# Side-chain swaps in an antibody Fv against a cupin domain

The site on this cupin type-2 domain-containing protein from Actinomycetes posed a mixed chemical problem: acidic and basic side chains lay close together among nonpolar groups and exposed backbone. All structures and binding effects described here were inferred by computation, not observed.

Target sequence: MSGKDRPEGISPTAVEGAPGLWRVDLQRHDLSIEGREVIQSRVEFTPDSPPFKHFHPGEEIICVLQGSLEYTLEGQSPVVCNVGDALTVPYGVHHQARNVGTGVAVELATYVVEKGKPLLTKVE

Starting Fv: VH: EVQLVQSGAEVKKPGESLKISCKGSGYTSTIEWIAWVRQMPGKGLEWMGMIWLDGSVTRYSPSFQGQVTISADKSITTAYLQWSSLKASDTAMYYCARLNFWGEQGLDYWGQGTLVTVSS VL: DIVMTQTPLSSPVTLGQPASISCRSSQSLRSFIGRNYLSWLQQRPGQPPRLLIYKASNRASGVPDRFSGSGAGTDFTLKISRVEAEDVGVYYCMQYLDRPFTFGGGTKVEIK

Here is the predicted structure of the unmutated complex.
């Protein structure tokens, strides 16, 4: 029963954190800078995943691994990133990502964040 | 502070319908998973399912799929659990809880519970 | 489904003495990055469950430091270093790695 509602193209070990938004934790390490950690995840977006605005207690470094994702950072025009494109979301900047393709899109997300704070804080 | 406030206790007869509620307060986001958990008298806890609070997506435990309906009204940040036809075996305490997926905390805030008693 | 097995079912304890509760899962709860998606909940008599421990070993906000969690993979332990009267209740482990989320059968802690 578990996993039978897993969309085609979603990694077997991914966990659904929001509708159509699936995450695989890859690594986490304390940084040499005290109070900071790096977290790296594959984030997998179904075509119908609804975007939602959020922010992190640090920088998010993104590289698109599959498909196409539209990133909207507060105060900037939307940018479509294709496989191999990268961008950085600065500390605390409200942003969202939307799958603009017809299949599963994938980003490699590297978070350089404060320890002890929630990784993701949602905005209405 | 985040709080989940549930509707009051219910005494019902078999065959009657029922809808109980779980209202969030102390937060403004409709982008949360709210879970429902059953505790039968003298028994442990059972995860029934969860809903994205904007109402767009519901995920059911296989044991409860087709037995209950989970819904939400995003305009008032409220999740619902409902039965179309109650059975005596539905007598239980029902909790709502927030699934804090992104904070990796699991079910971090719990409602006070709604006791449902179904007897003839 | 991931099956969660708790022992003991009942743990009568003298006030001020330690208590230890075991939880075992039928599958590893460890992610690739070594995080264990296991929580401990406390349910005092007549009250809703309350989160005590998440990710196997992290105390939730407001939880006293006499509560500690340990373990990894399939074997987890909740310890209360010195049981107080307010610690009476039923303790549950819960896995939140994979749906359906599942709970252990509970362990009743009581003062003898």
């Amino acid at each position: 029963m578990s996993g039978k509602d897993r969309p085609e193209g979603i990694s077997p070990t991914a966990v659904e954190g929001a509708p159509g938004l699936w995450r695989v934790d890859l690594q986490r390490h304390d940084l040499s800078i005290e109070g900071r950690e790096v977290i790296q995840s594959r984030v997998e977006f179904t075509p119908d995943s609804p975007p939602f605005k959020h922010f992190h207690p640090g920088e998010e470094i993104i590289c698109v691994l599959q498909g196409s994702l539209e990133y909207t950072l507060e105060g900037q025009s939307p940018v479509v990133c294709n496989v191999g494109d990268a961008l950085t979301v600065p500390y605390g900047v409200h942003h969202q990502a939307r799958n603009v393709g017809t299949g599963v899109a994938v980003e490699l997300a590297t978070y350089v964040v404060e320890k002890g704070k929630p990784l993701l804080t949602k905005v209405e | 502070e985040v709080q989940l406030v549930q509707s009051g206790a219910e005494v019902k007869k078999p065959g009657e319908s029922l809808k109980i509620s779980c209202k969030g307060s102390g937060y403004t986001s409709t982008i949360e998973w709210i879970a429902w958990v059953r505790q039968m008298p003298g028994k442990g806890l059972e995860w029934m399912g969860m809903i994205w609070l904007d109402g767009s997506v519901t995920r059911y435990s296989p044991s409860f799929q087709g037995q209950v309906t989970i819904s939400a009204d995003k305009s008032i940040t409220t999740a619902y659990l409902q039965w179309s036809s109650l059975k005596a075996s539905d007598t239980a305490m029902y909790y709502c809880a927030r699934l804090n997926f992104w904070g990796e905390q699991g079910l971090d805030y719990w409602g006070q519970g709604t006791l449902v008693t179904v007897s003839s | 489904d991931i099956v969660m097995t708790q022992t003991p079912l009942s743990s009568p304890v003298t006030l001020g003495q330690p208590a230890s509760i075991s939880c075992r899962s039928s599958q590893s709860l460890r992610s690739f990055i070594g995080r264990n998606y296991l929580s401990w909940l406390q349910q005092r008599p007549g009250q809703p469950p309350r989160l005590l421990i998440y990710k196997a070993s992290n105390r939730a906000s407001g939880v006293p430091d006499r509560f500690s969690g340990s373990g990894a993979g399939t074997d987890f332990t909740l310890k209360i270093s010195r049981v107080e009267a307010e610690d009476v209740g039923v303790y549950y482990c819960m896995q939140y790695l994979d749906r359906p989320f599942t709970f252990g059968g509970g362990t009743k802690v009581e003062i003898k």

Numbering ran sequentially along each chain. Binder residues carry HC (heavy chain) or LC (light chain), and unprefixed residues belong to the target. Each round was compared with the working design, the best so far, and its swaps were kept only if it ranked higher.

## The heavy-chain loops and their light-chain neighbours

In round 1, with HC S29F + HC F101T + LC R30Q, predicted binding improved greatly. HC F101 in CDR-H3 had lain against V15, E16, G17 and R23, whereas threonine only grazed G17. Adjacent HC W102 gained a backbone hydrogen bond to R23, so the smaller residue may have let the loop settle. Neither HC F29 nor LC Q30 made steady contact, but no swap could be credited alone. All three were carried forward.

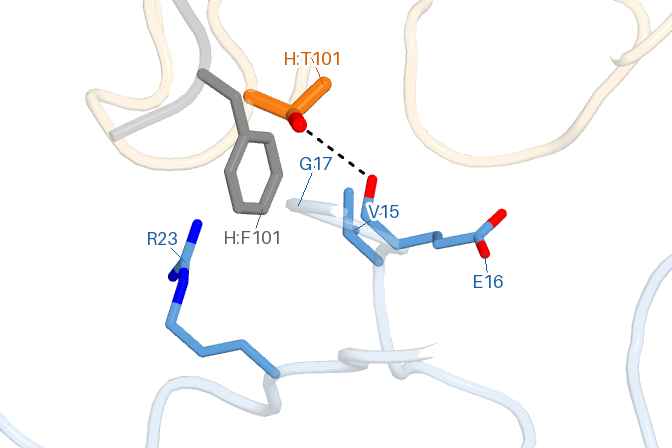
HC F101T beside V15, E16, G17 and R23, with the old side chain gray, the new one orange and target residues blue. Each close-up shows one of several predicted models, with close polar atoms joined by dashes; the text counts only contacts that most of the models share.

In round 2, on acquiring HC W33R + HC W52F + LC R99D, the binder was expected to form a far less stable complex. Both tryptophans had covered A18 and P19, and LC R99 had paired with D5 and E16. No reliable pose emerged, although lost aromatic surface and an aspartate facing two acids were plausible causes.

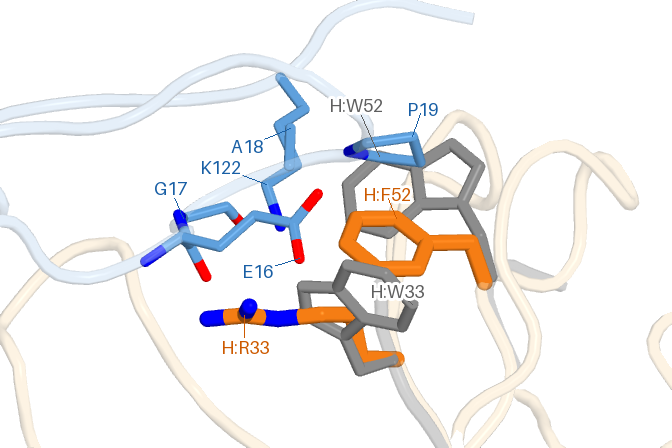
HC W33R + HC W52F, overlaid on the earlier pose, near E16, G17, A18 and P19.

## CDR-L1 and CDR-L3

Introduced into the working design in round 3, LC R35N + LC D98Y produced a predicted gain in binding. LC R35 had paired with D25 but sat near the positive R28, and neutral asparagine hydrogen-bonded to the D25 backbone instead. LC Y98 rested against R6, replacing a salt bridge to it and a hydrogen bond to S2, while LC R99 gained backbone hydrogen bonding with D5. Reduced repulsion or the new contacts could have been responsible. Both swaps were kept.

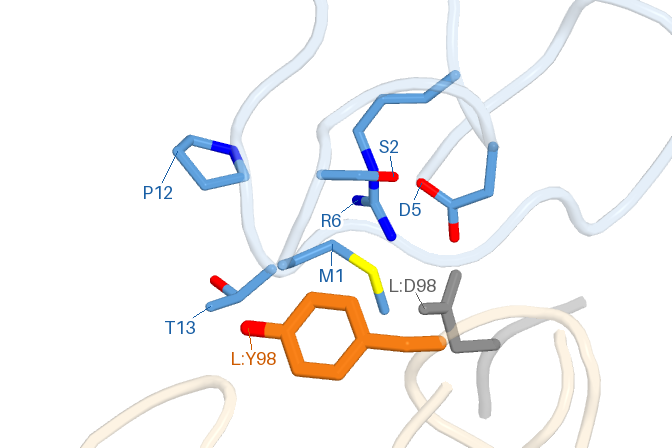
LC D98Y among S2, D5, R6, P12 and T13.

## The E16–P19 turn and surrounding contacts

The round 4 variant, HC W33R + LC N35R + LC R99D, was predicted to lose much affinity. HC W33 in CDR-H1 had hydrogen-bonded to the E16 backbone and covered the turn, while LC R99 had paired with the E16 side chain. The variant, which also restored the CDR-L1 arginine, could not be placed confidently.

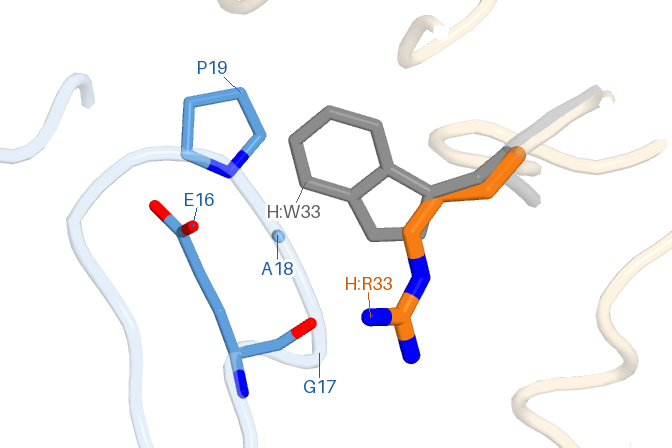
HC W33R, overlaid on the earlier pose, beside E16–P19.

The round 5 mutant, HC W33R + HC E104D + LC Y98G, was expected to bind far less avidly than the working design. Besides replacing the indole, it shortened the acid that bridged R23 and R28 and removed the ring against R6. Without a dependable pose, its new contacts were unknown.

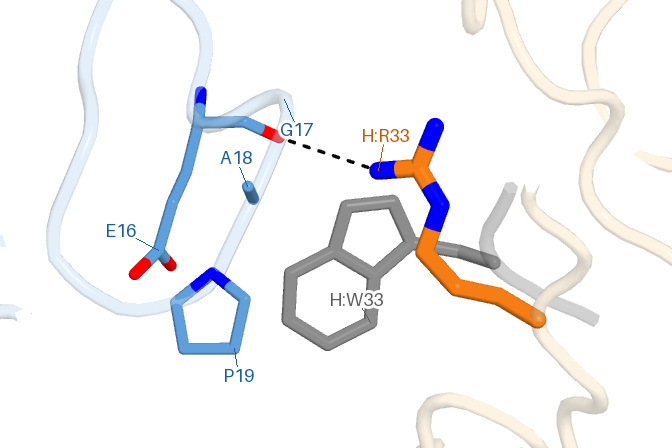
HC W33R with E16, G17, A18 and P19.

With HC T30S + HC W33R + LC R99S in round 6, modelled binding suffered severely. The original residues had met K122, the turn, and D5 and E16, respectively. Placement was again uncertain, even though no acid had been introduced near those target acids.

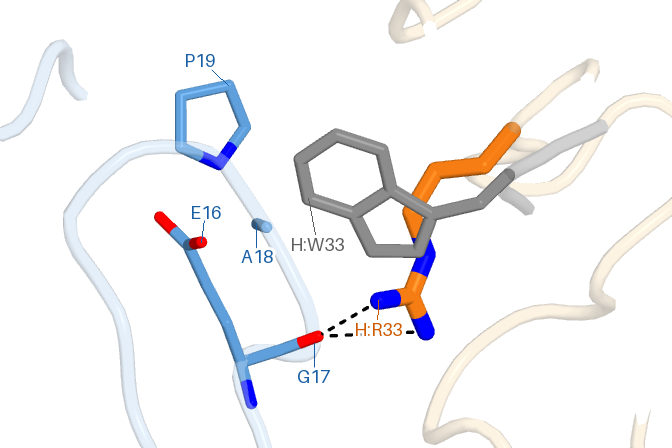
HC W33R at the E16–P19 turn.

Given HC W33R + HC W52F + LC N35R in round 7, the complex was predicted to be much less stable. HC W52 in CDR-H2 had covered G17, A18 and P19, small residues suited to a broad, flat ring. Retaining LC R99 was not enough to secure a reliable pose.

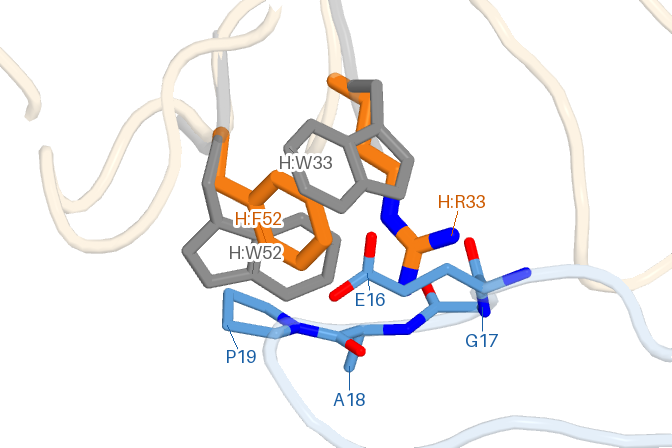
HC W33R + HC W52F, superposed on the earlier pose, facing E16–P19.

## The CDR-H3 and CDR-H1 tryptophans

Introduced in round 8, HC W102S + LC Y96F produced a large computed loss in binding. HC W102 had lain against G17, L21, R23 and L120, and serine held none of these contacts. LC F96 lost only a glancing touch on V15, so the missing indole was the likelier cause.

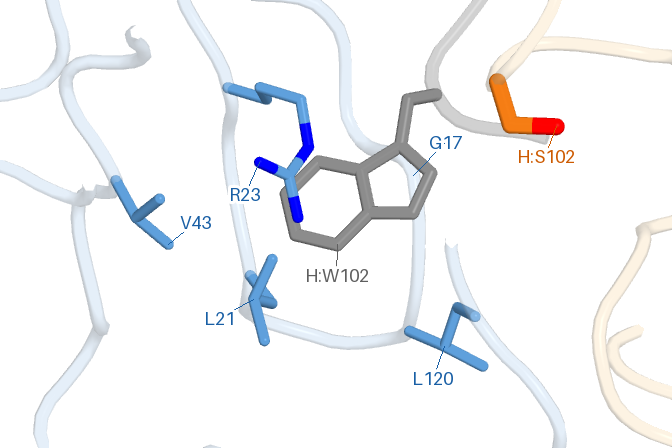
HC W102S amid G17, L21, R23, V43 and L120.

The HC W33R + LC N35R variant of round 9 lost much of its predicted affinity. It replaced the residues bonded to the E16 and D25 backbones and had no trustworthy pose. Because earlier designs had docked with LC R35, suspicion fell mainly on HC W33R, whose flexible, charged chain probably could not replace a flat ring.

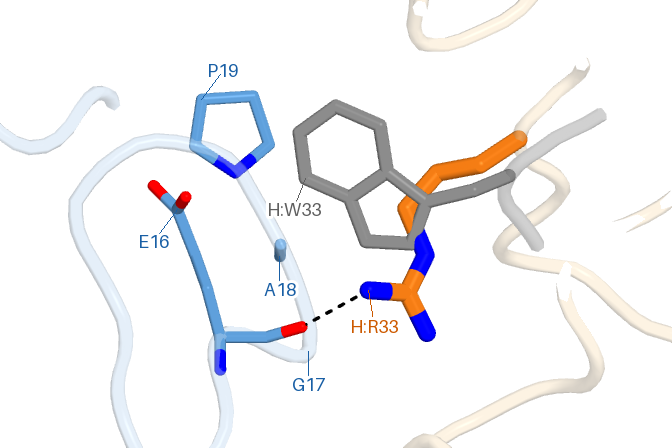
HC W33R next to target residues E16–P19.

## Light-chain contacts from D5 to L26

With HC S56G + LC F32L + LC R99K in round 10, predicted binding suffered, though less severely. Lysine kept the E16 salt bridge and one backbone hydrogen bond with D5. Leucine only brushed D25 and L26, where phenylalanine had rested on L26, and HC G56 lost a faint contact with P19. The conserved charge may have limited the damage.

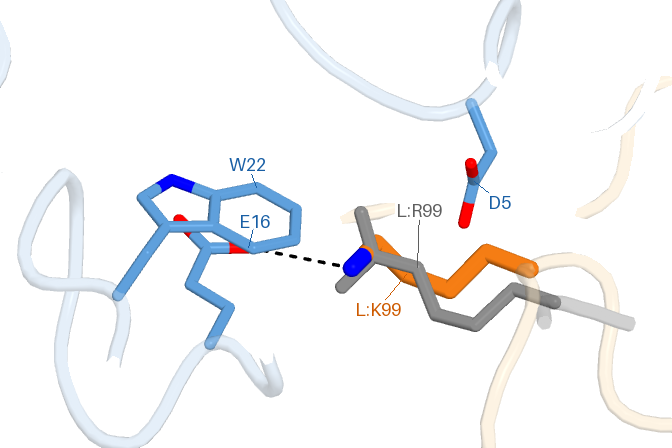
LC R99K with D5, E16 and W22.

Once the binder acquired LC F32W + LC R99S in round 11, the complex was expected to be far less stable. Tryptophan reached V24 as well as L26, but serine merely lay against D5, without the hydrogen bonds or the E16 salt bridge. Added packing apparently did not offset the lost polar contacts.

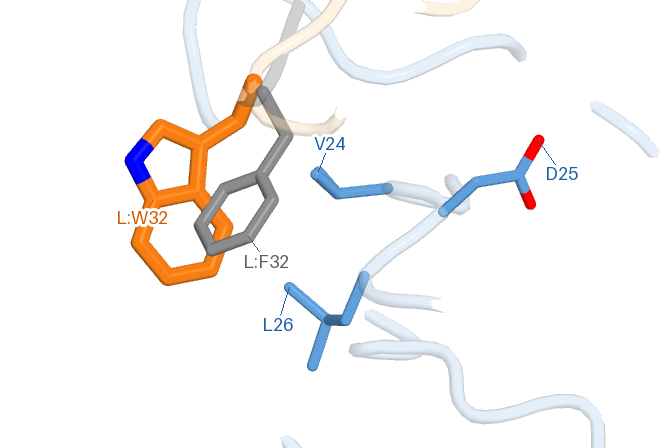
LC F32W beside V24, D25 and L26.

Placed in the working design in round 12, HC V57W + LC S31L caused a large predicted loss in binding. HC W57 kept contact with P19 and reached P50. LC S31 had engaged T13 through backbone hydrogen bonding, whereas leucine packed against it. Either larger side chain could have disturbed the fit.

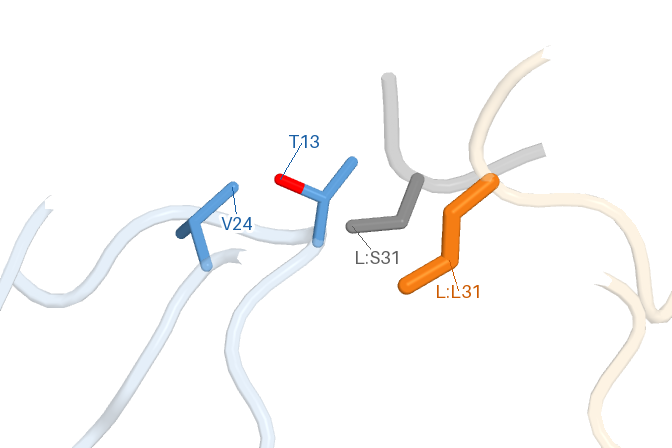
LC S31L near T13 and V24.

## CDR-H1 and the charged contacts

The round 13 variant, HC I31R + LC Y37L + LC R99P, was computed to lose affinity sharply. HC I31 had nestled against F52, L120 and K122, and LC Y37 against V15. No pose was convincing, but arginine might have repelled K122, and proline lacked both the charge and the backbone NH of LC R99.

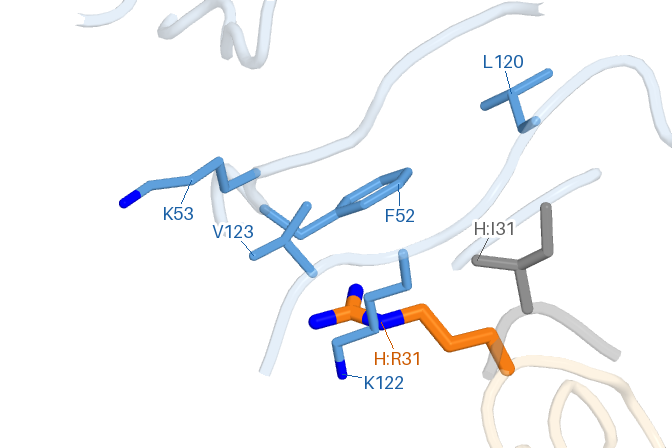
HC I31R, overlaid on the earlier pose, near F52, L120 and K122.

The round 14 mutant, HC E104D + LC Y98G + LC R99S, was expected to bind much less avidly. The shorter acid paired with R23 but no longer R28, glycine left R6, and serine only skimmed G3 and K4. A new hydrogen bond from LC N35 to D25 evidently did not compensate.

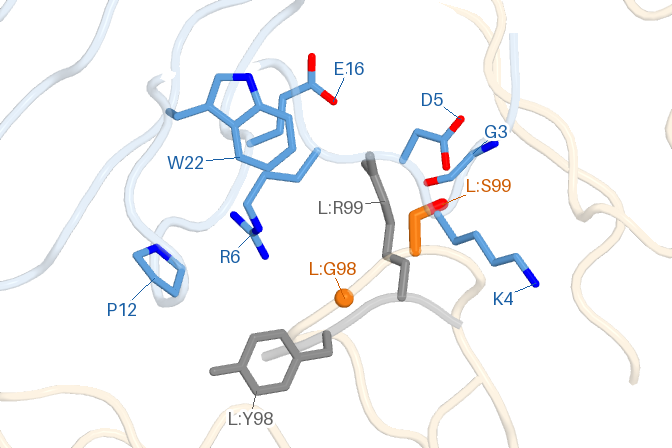
LC Y98G + LC R99S with G3, K4, D5, R6 and E16.

With LC N35Y + LC L97F + LC R99S in round 15, computed binding fell steeply. Larger rings replaced the residues at the D25 backbone and T13, and E16 again lost a partner. Crowding was possible, but the pose was too uncertain to show it.

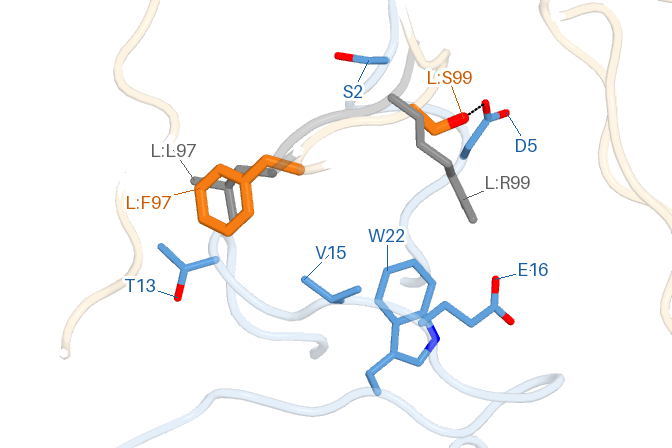
LC L97F + LC R99S near D5, T13, V15 and E16.

Given HC W52Y + HC E104R + LC N35K in round 16, the modelled complex was far less stable. HC R104 paired with D25 but gave up the salt bridges to R23 and R28 and brought like charge close to R23. LC K35 made no lasting contact, and HC Y52 covered A18 and P19 without G17. The target's two arginines seemed to favor an acidic partner.

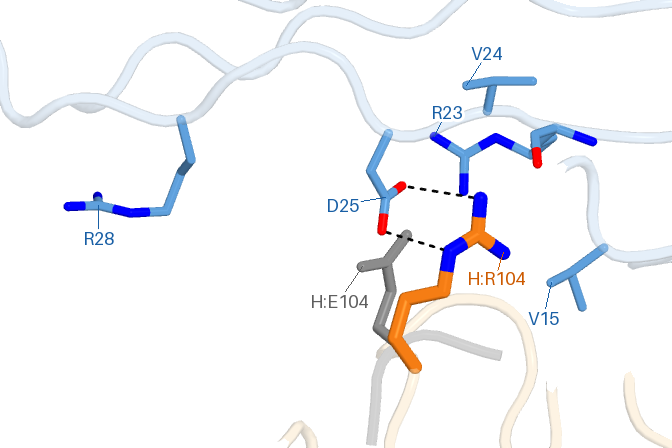
HC E104R among R23, V24, D25 and R28.

Introduced in round 17, HC I31Q + HC V57W produced a large predicted loss in binding. Polar glutamine kept K122 but left F52 and L120, while HC W57 extended to D48 and P50. The pose shifted, parting HC W33 from E16 and HC W102 from G17. Either swap might have driven the movement.

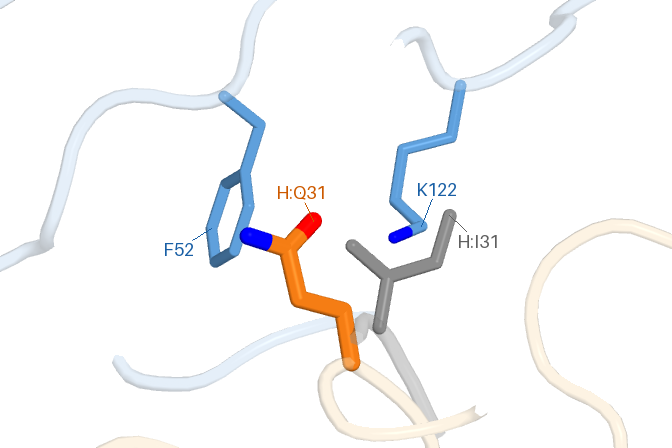
HC I31Q near F52 and K122, with the old binder overlaid on the new pose.

## The whole interface

The best design came from round 3. It carried HC S29F + HC F101T + LC R30Q + LC R35N + LC D98Y and was predicted to bind far better than the start, with a confidently modelled interface.

Final Fv: VH: EVQLVQSGAEVKKPGESLKISCKGSGYTFTIEWIAWVRQMPGKGLEWMGMIWLDGSVTRYSPSFQGQVTISADKSITTAYLQWSSLKASDTAMYYCARLNTWGEQGLDYWGQGTLVTVSS VL: DIVMTQTPLSSPVTLGQPASISCRSSQSLQSFIGNNYLSWLQQRPGQPPRLLIYKASNRASGVPDRFSGSGAGTDFTLKISRVEAEDVGVYYCMQYLYRPFTFGGGTKVEIK

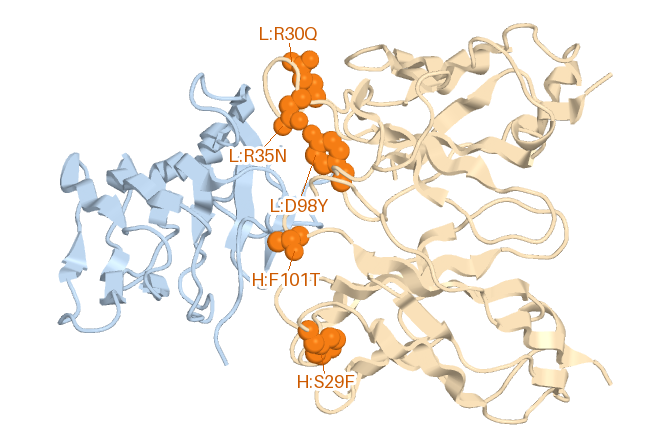
The final complex, with the target pale blue, the binder pale orange and side chains differing from the start as orange spheres.

Because swaps always came in groups, preferences at single positions remained inferences. On the heavy chain, the predictions favored broad rings at HC W33 and HC W52 over the E16–P19 turn, HC W102 against L21 and L120, nonpolar HC I31 against F52, and a small residue at HC 101. They favored long, complementary charges, with HC E104 spanning R23 and R28 and LC R99 joining HC R59 at E16. On the light chain, they also favored compact polar LC S31 and LC N35 for the target's backbone, and aromatic LC F32 and LC Y98 against L26 and R6. They disfavored variants that replaced the contact tryptophans or LC R99, put positive charge at HC 31, HC 33, HC 104 or LC 35, or added bulk at HC 57 or LC 31.